The chemical problem at this site is how to cover exposed greasy side chains and glycine-bearing stretches of helix while satisfying the charges and backbone groups around them. The target is an AhpD family alkylhydroperoxidase from Actinomycetes, and the binder is an 87-residue helical miniprotein. All structures and binding changes here come from computation, not laboratory measurement.

Target: MQPRVEPLPPAERTGFAAKNPLNVFTTLARHPKLFEAWLGFGGALLYGTLPARDRELAILRTARNRDCAYEWAHHVRLAREAGLSEEEISSVRHDGAGLTPGDLLILRAADELHADGDLTDETWSELCERYDETGRIELVMLVAHYDMLSRVLTTFRVQLE

Starting binder: VMDKTVEERVNRLELLPDGFERQGYPDEAEEAREKIEDFLEKAKYKSAKEALEYAKKLLDEVDNEPALFALYQLYLIAREYAERAEQ

Here is the predicted structure of the unmutated complex.
């Protein structure tokens, strides 16, 4: 499959995209202003306050729900670094078997945001029991962000490296 | 030479290494902190343009993704400062 937006060729890469030339970065760097803003926002989410396990569960489930192979593949690597086993990663792709109730809450939140663009009051109440206000804001913004990014990656036909 | 507003913005970048450490990247966090602090100290004696060139040098010295995020944000601050000083 050919990308709809070509990655910058090596000679045209500068800054972040030159030092970390993943296709998502070299593609989005074609719009420098949005790329710079997006990197700052993405970095705040990726290196935020959520436990790394919780972050990667939410992102993987979002990538699964959007059927975004690029986002899935790159976040499998990060999920391994966060300590998820291969069995857990496979479970996130499917039915959640073997995951804890707290893990399943995260998957349910990602699923509800995907399907309805909102959370039920029950799911929101369970998040209030698990996370403080900062964590709840971060989780919802993380899922919404990676849903947006999955749509962008798919629409631009960003290829795996 | 760097004004207090720019200095405060650079100091707030320390939130990024705190995040790296929390996310399991303590060595990367330490590297990023050291370079941010080095920039703050060295930029005292530099023009805005020289500070920008120093920020580029520091960015070139890191190869891991967390530190790249932090040092790129430093570069963007330094670039804005240099652009304003030319006006």
């Amino acid at each position: 499959m050919q990308p709809r937006v070509e990655p910058l060729p090596p000679a045209e890469r500068t800054g972040f995209a030159a030092k970390n030339p993943l296709n998502v970065f070299t593609t989005l760097a074609r719009h420098p202003k949005l790329f710079e803003a997006w990197l700052g926002f993405g970095g705040a989410l990726l290196y935020g306050t959520l436990p790394a396990r919780d972050r990667e569960l939410a992102i993987l489930r979002t990538a699964r729900n959007r059927d975004c192979a690029y986002e899935w593949a790159h976040h499998v690597r990060l999920a391994r670094e966060a300590g998820l086993s291969e069995e857990e990663i496979s479970s996130v792709r499917h039915d959640g078997a073997g995951l804890t109730p707290g893990d399943l809450l995260i998957l349910r939140a990602a699923d509800e945001l995907h399907a309805d663009g909102d959370l039920t009051d029950e799911t929101w109440s369970e998040l209030c029991e698990r996370y403080d206000e900062t964590g709840r804001i971060e989780l919802v913004m993380l899922v919404a962000h990676y849903d947006m990014l999955s749509r962008v990656l798919t629409t631009f036909r960003v290829q795996l490296e | 030479v760097m004004d207090k507003t720019v200095e405060e913005r650079v100091n707030r970048l320390e939130l990024l290494p705190d995040g790296f450490e929390r996310q399991g990247y303590p060595d990367e966090a330490e590297e990023a902190r050291e370079k941010i602090e080095d920039f703050l100290e060295k930029a005292k004696y530099k023009s805005a343009k020289e500070a920008l060139e120093y920020a580029k040098k520091l960015l070139d010295e890191v190869d891991n993704e967390p530190a790249l995020f932090a040092l790129y944000q430093l570069y963007l601050i330094a670039r804005e400062y240099a652009e304003r000083a030319e006006q």

Each round alters the parent, the best binder so far. Substituted residues are always the binder's, and the residues they contact are the target's.

We begin with D60→N and Y72→V. The backbone of D60 hydrogen-bonds to K19, while Y72, in helix 4, lies against F16, E36 and L39 and hydrogen-bonds to E36. Under these substitutions, predicted binding is worse. N60 keeps the backbone bond, but V72 no longer reaches E36. Lost bulk may matter, though the two changes cannot be separated.

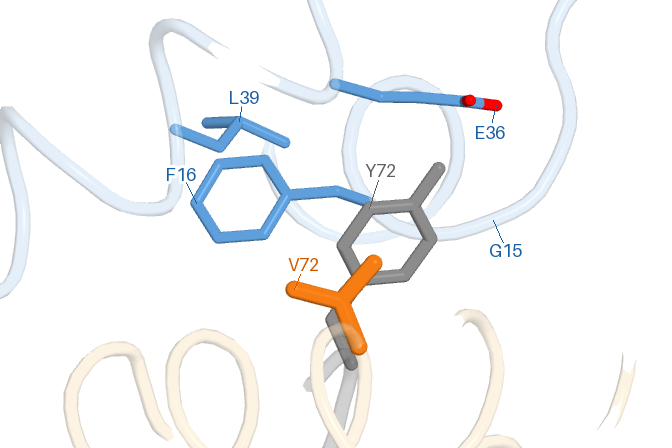
Y72→V beside target G15, F16, E36 and L39, with the old side chain gray, the new one orange and the target's residues blue. Throughout, dashed lines are the polar contacts of just the one model drawn; only those that persist from model to model count as bonds in the text.

R79→K changes a helix 4 arginine that forms a salt bridge with E36. The predicted effect is unfavorable. Lysine keeps the bridge, so the contacts leave the loss unexplained; perhaps arginine's forked tip holds the carboxylate better.

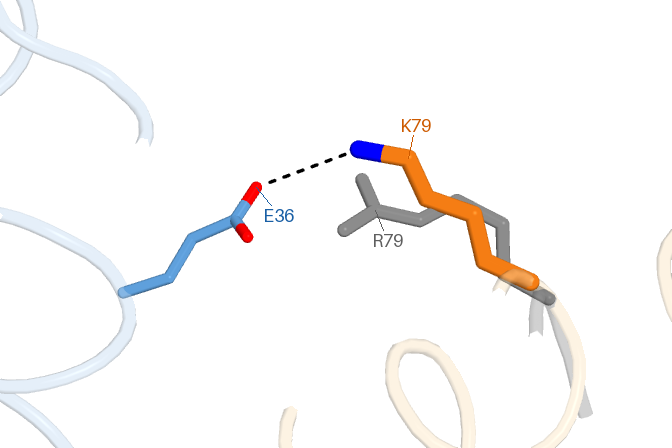
R79→K beside target E36.

F69→R replaces a helix 4 ring resting on F16, L39, G43 and Y47. It yields a looser binder in the prediction. Arginine retains most of these neighbors and hydrogen-bonds to the L39 backbone, but that probably cannot repay putting a charge in a greasy patch.

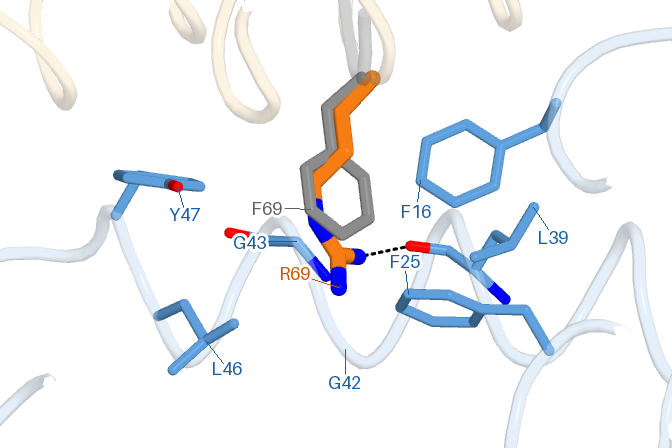
F69→R near target F16, L39, G43 and Y47.

L59→F enlarges a helix 3 residue that only grazes K19. Bearing it, the binder is predicted to bind far more strongly, and it becomes the parent. F59 settles against G15 and K19, and its backbone hydrogen-bonds to K19. Glycine, having no side chain, likely leaves a flat surface that a ring covers well.

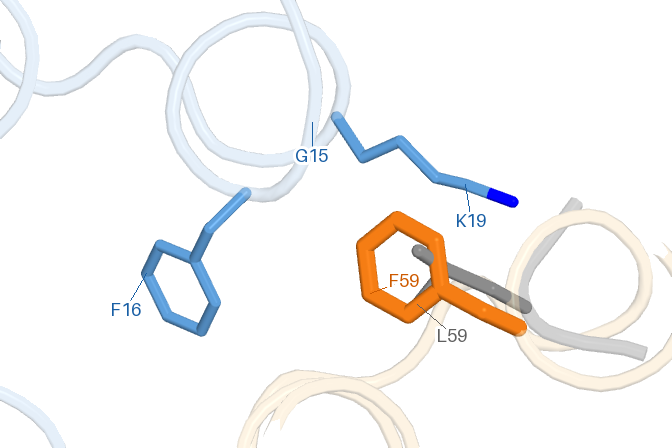
L59→F near target G15, F16 and K19.

F69→L comes with Y72→F. F69 still occupies the patch around G43, while Y72 touches G15, F16 and L39 and hydrogen-bonds to E36. The pair is predicted to enhance affinity, and both carry forward. L69 keeps L39, G43 and Y47 but leaves F16; F72 gives up the hydrogen bond and rests on G15, F16, E36 and L39. The two may fit better together, but neither can be credited alone.

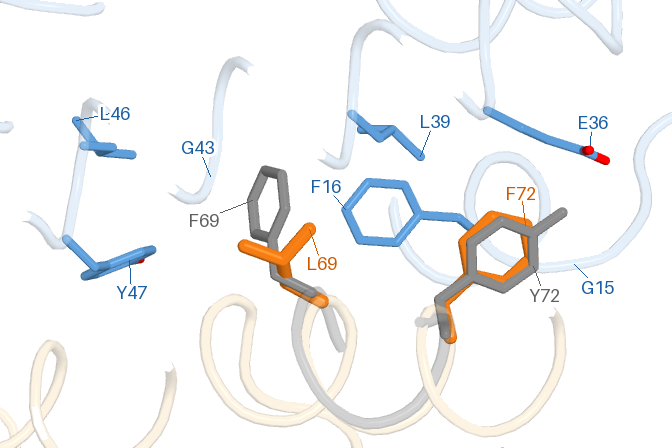
F69→L and Y72→F near target F16, E36, L39, G43 and Y47.

F59→S and P66→I remove the ring on G15 and K19 and a helix 4 proline touching Y47. The variant is expected to bind far worse. No reliable bound arrangement emerges; losing the ring is a plausible cause, though the proline may matter too.

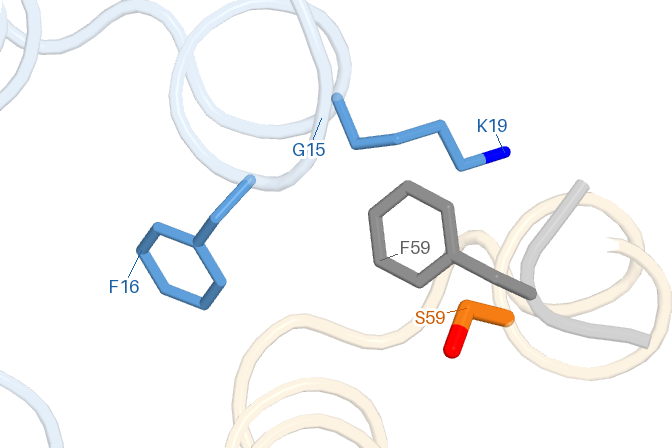
F59→S near target G15, F16 and K19.

Q23→W alters a helix 1 glutamine that touches Y47 and hydrogen-bonds to R55 and the backbone of G48 and L50. Under this substitution, modelled binding is much worse. Tryptophan spreads from Y47 to A52 but makes none of those bonds, and the binder's E65 and P66 lose their contacts. This loop seems to need polar partners more than coverage.

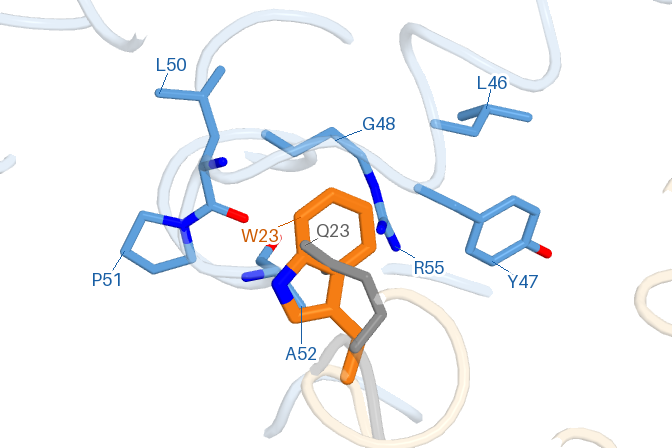
Q23→W near target Y47, G48, L50 and R55.

E65→P and L76→F both fall in helix 4, where E65 hydrogen-bonds to N20 and L76 leans on E36. The computed effect is strongly unfavorable. P65 has no lasting contact, F76 stays on E36, and the binder's Y25 loses its bond to target E81. Lost hydrogen bonds or a proline-altered backbone could be responsible.

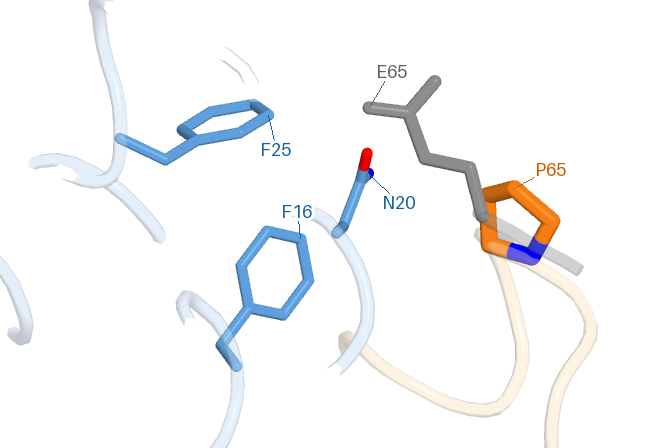
E65→P near target F16, N20 and F25.

Q23→Y and E65→V replace the glutamine bonded to G48, L50 and R55 and the glutamate bonded to N20. Together they yield a much looser predicted binder. Y23 lies along the loop and keeps only the L50 backbone bond, while V65 merely brushes N20 and Y47. Again, bulk apparently fails to replace polar contacts.

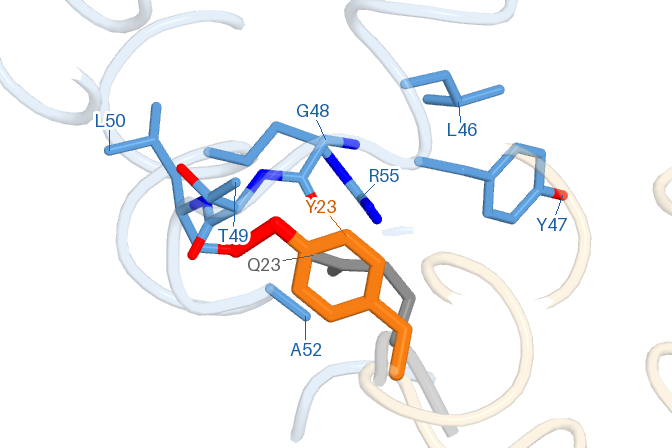
Q23→Y near target Y47, G48, L50 and R55.

F59→A and L69→E change the residue covering G15 and K19 and the one covering L39, G43 and Y47. Bearing both, the binder is expected to bind far less strongly. The model finds no trustworthy placement for it. Stripping one hydrophobic contact and charging another could each contribute.

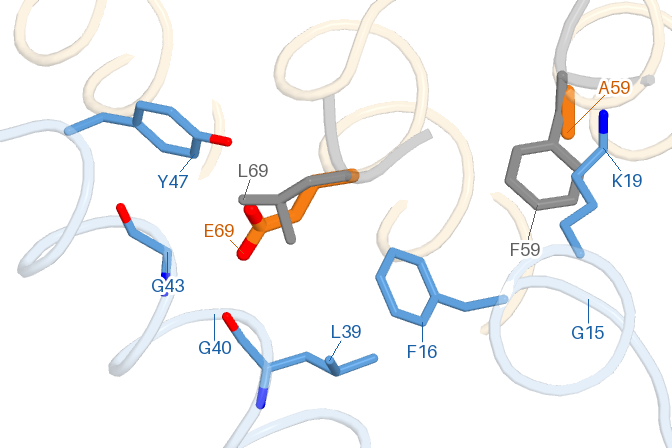
L69→E and F59→A near target G15, K19, L39, G43 and Y47.

Y45→T changes a helix 2 residue with no sustained target contact. It comes out roughly affinity-neutral in the prediction, and the parent stays. Threonine makes no steady contact either, as expected away from the interface.

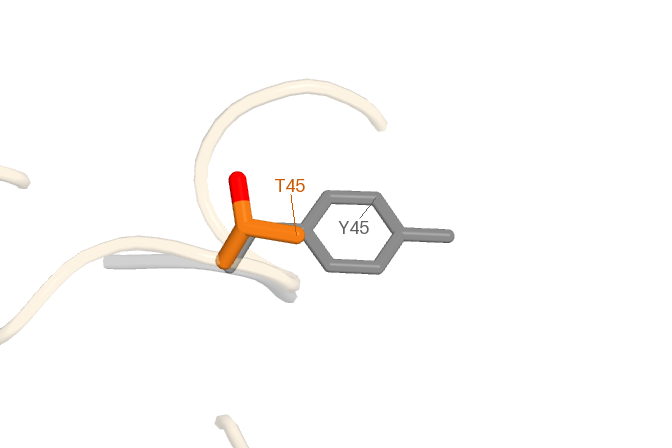
Y45→T, with no target residue near enough to draw.

F20→H and L69→M alter two neighbors of Y47, one in helix 1 and the other also touching L39 and G43. The variant is predicted to bind far worse. H20 still meets Y47, but M69 trades G43 and Y47 for F16. Poorer hydrophobic cover of Y47, from either side, is a reasonable guess.

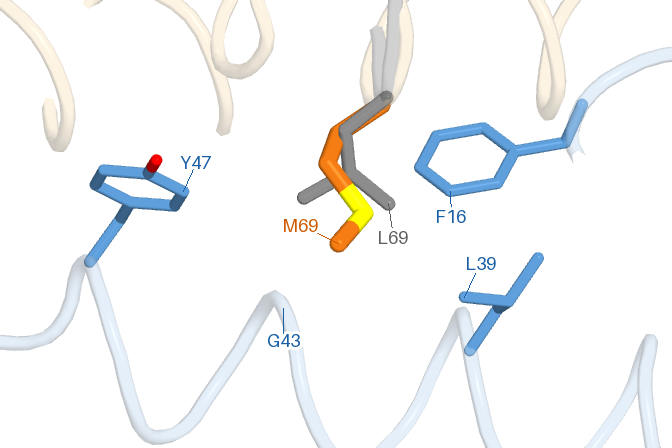
L69→M near target F16, L39, G43 and Y47.

L68→H replaces a helix 4 leucine lying on F16 and K19. Under it, predicted binding is about the same, so the leucine stays. Histidine keeps both neighbors and hydrogen-bonds to N20, but the binder's F59, D60 and V62 lose their backbone bonds to K19. Gain and loss may cancel.

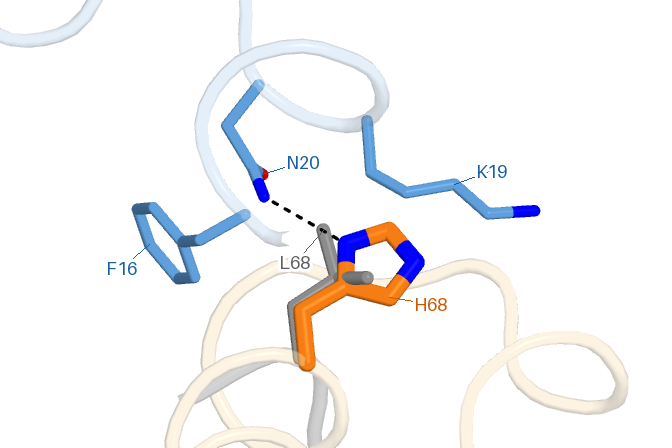
L68→H near target F16, K19 and N20.

D60→E and P66→Q change the aspartate whose backbone binds K19 and the proline against Y47. The computed effect is essentially nil, and neither is kept. E60 adds a salt bridge to K19 and Q66 a hydrogen bond to Y47, perhaps offset as the binder's E65 releases N20 and its L69 leaves G43.

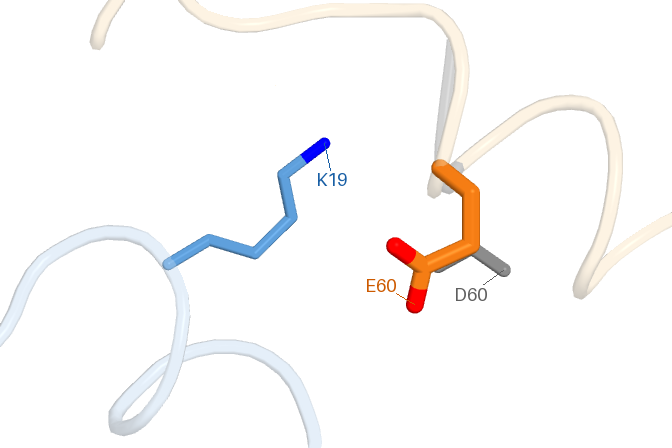
D60→E beside target K19.

F20→T and K46→M change a ring on Y47 and a loop lysine with no steady contact. They yield a far looser binder in the model. Neither new residue holds the target, and the binder shifts, its Q23 losing Y47, G48 and L50 while its E65 finds target F25 and H74. The missing ring is the likelier cause, since it sat at the interface.

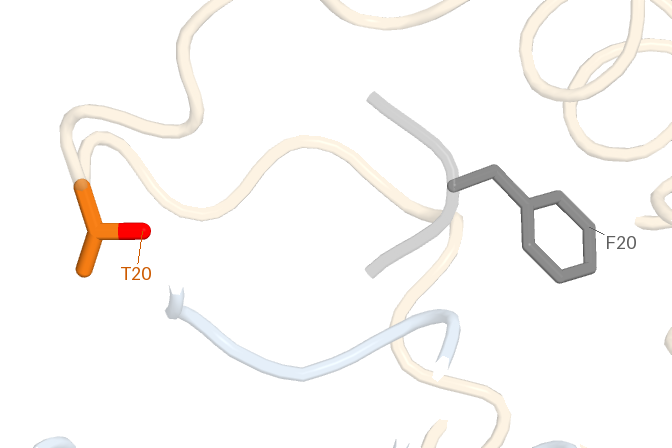
F20→T, with the old binder laid onto the new pose and no target residue near enough to draw.

L16→S and F72→V shrink a helix 1 leucine that skims G43 and the ring spanning G15, F16, E36 and L39. Bearing these, the binder is predicted to bind much less strongly. S16 loses touch and V72 retains only F16. Valine again looks too small, although it is never tested alone.

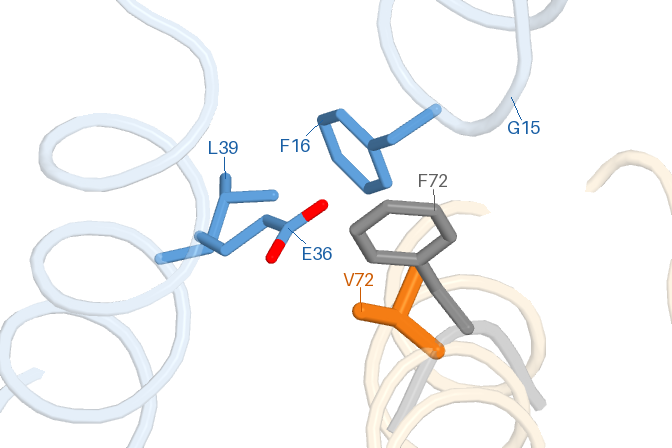
F72→V near target G15, F16, E36 and L39.

Y25→W replaces a loop tyrosine that touches Y47 and hydrogen-bonds to E81. The prediction classes it as affinity-reducing. Tryptophan keeps Y47 but loses E81, suggesting that the hydroxyl is useful.

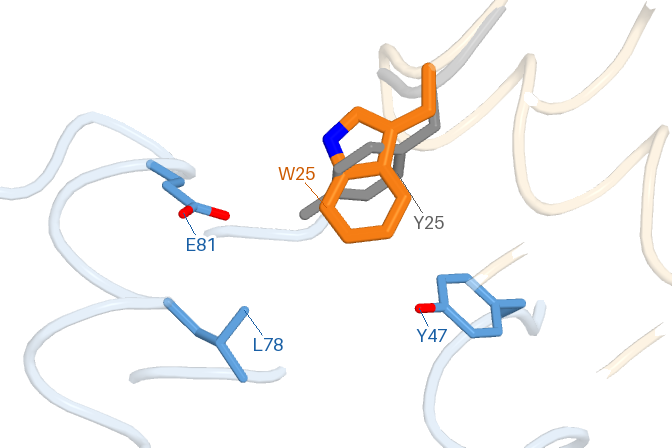
Y25→W near target Y47, L78 and E81.

E61→V alters a helix 3 glutamate in only glancing contact with K19. The variant is expected to bind far worse. Valine touches just as lightly, so the contacts offer no explanation. Lost charge or a disturbed helix end are possibilities.

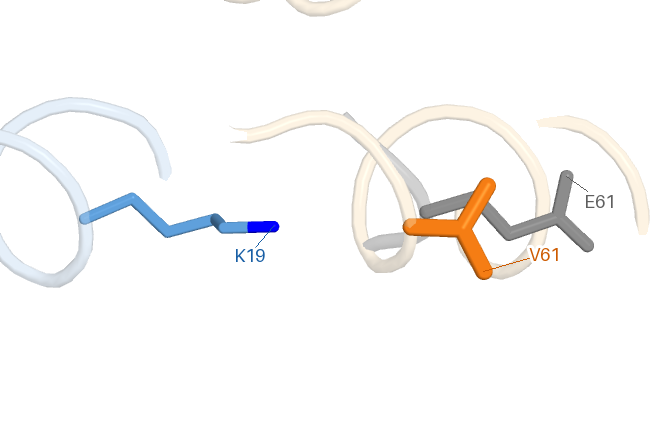
E61→V beside target K19.

The best design overall carries L59→F, F69→L and Y72→F. It is predicted to bind far better than the start, with a confidently modelled interface.

Final binder: VMDKTVEERVNRLELLPDGFERQGYPDEAEEAREKIEDFLEKAKYKSAKEALEYAKKLFDEVDNEPALLALFQLYLIAREYAERAEQ

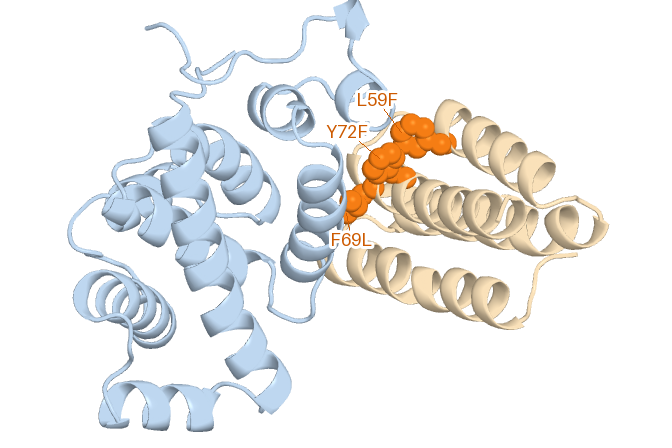
The final complex, with the target pale blue, the binder pale orange and side chains that differ from the start as orange spheres.

For this target, the predictions favor a hydrophobic center with specific polar contacts at its edges. The clearest gain is phenylalanine at binder position 59, over target G15 and K19. Leucine at 69 and phenylalanine at 72 are favored as a pair, covering the target's F16, L39, G43 and Y47, and phenylalanine at 20 probably helps enclose Y47.

At the edges, they favor the binder's Q23 for the target's loop backbone and R55, its Y25 for E81 and its R79 for E36. The binder's E61 is worth keeping, as is E65 on less direct evidence, while positions 45 and 68, and 60 with 66, tolerate the changes tried. The predictions argue against charge at 69, aromatic bulk at 23 and, from paired substitutions only, small side chains at 20, 59 and 72. An added hydrogen bond or salt bridge seems to offer little when it displaces existing contacts.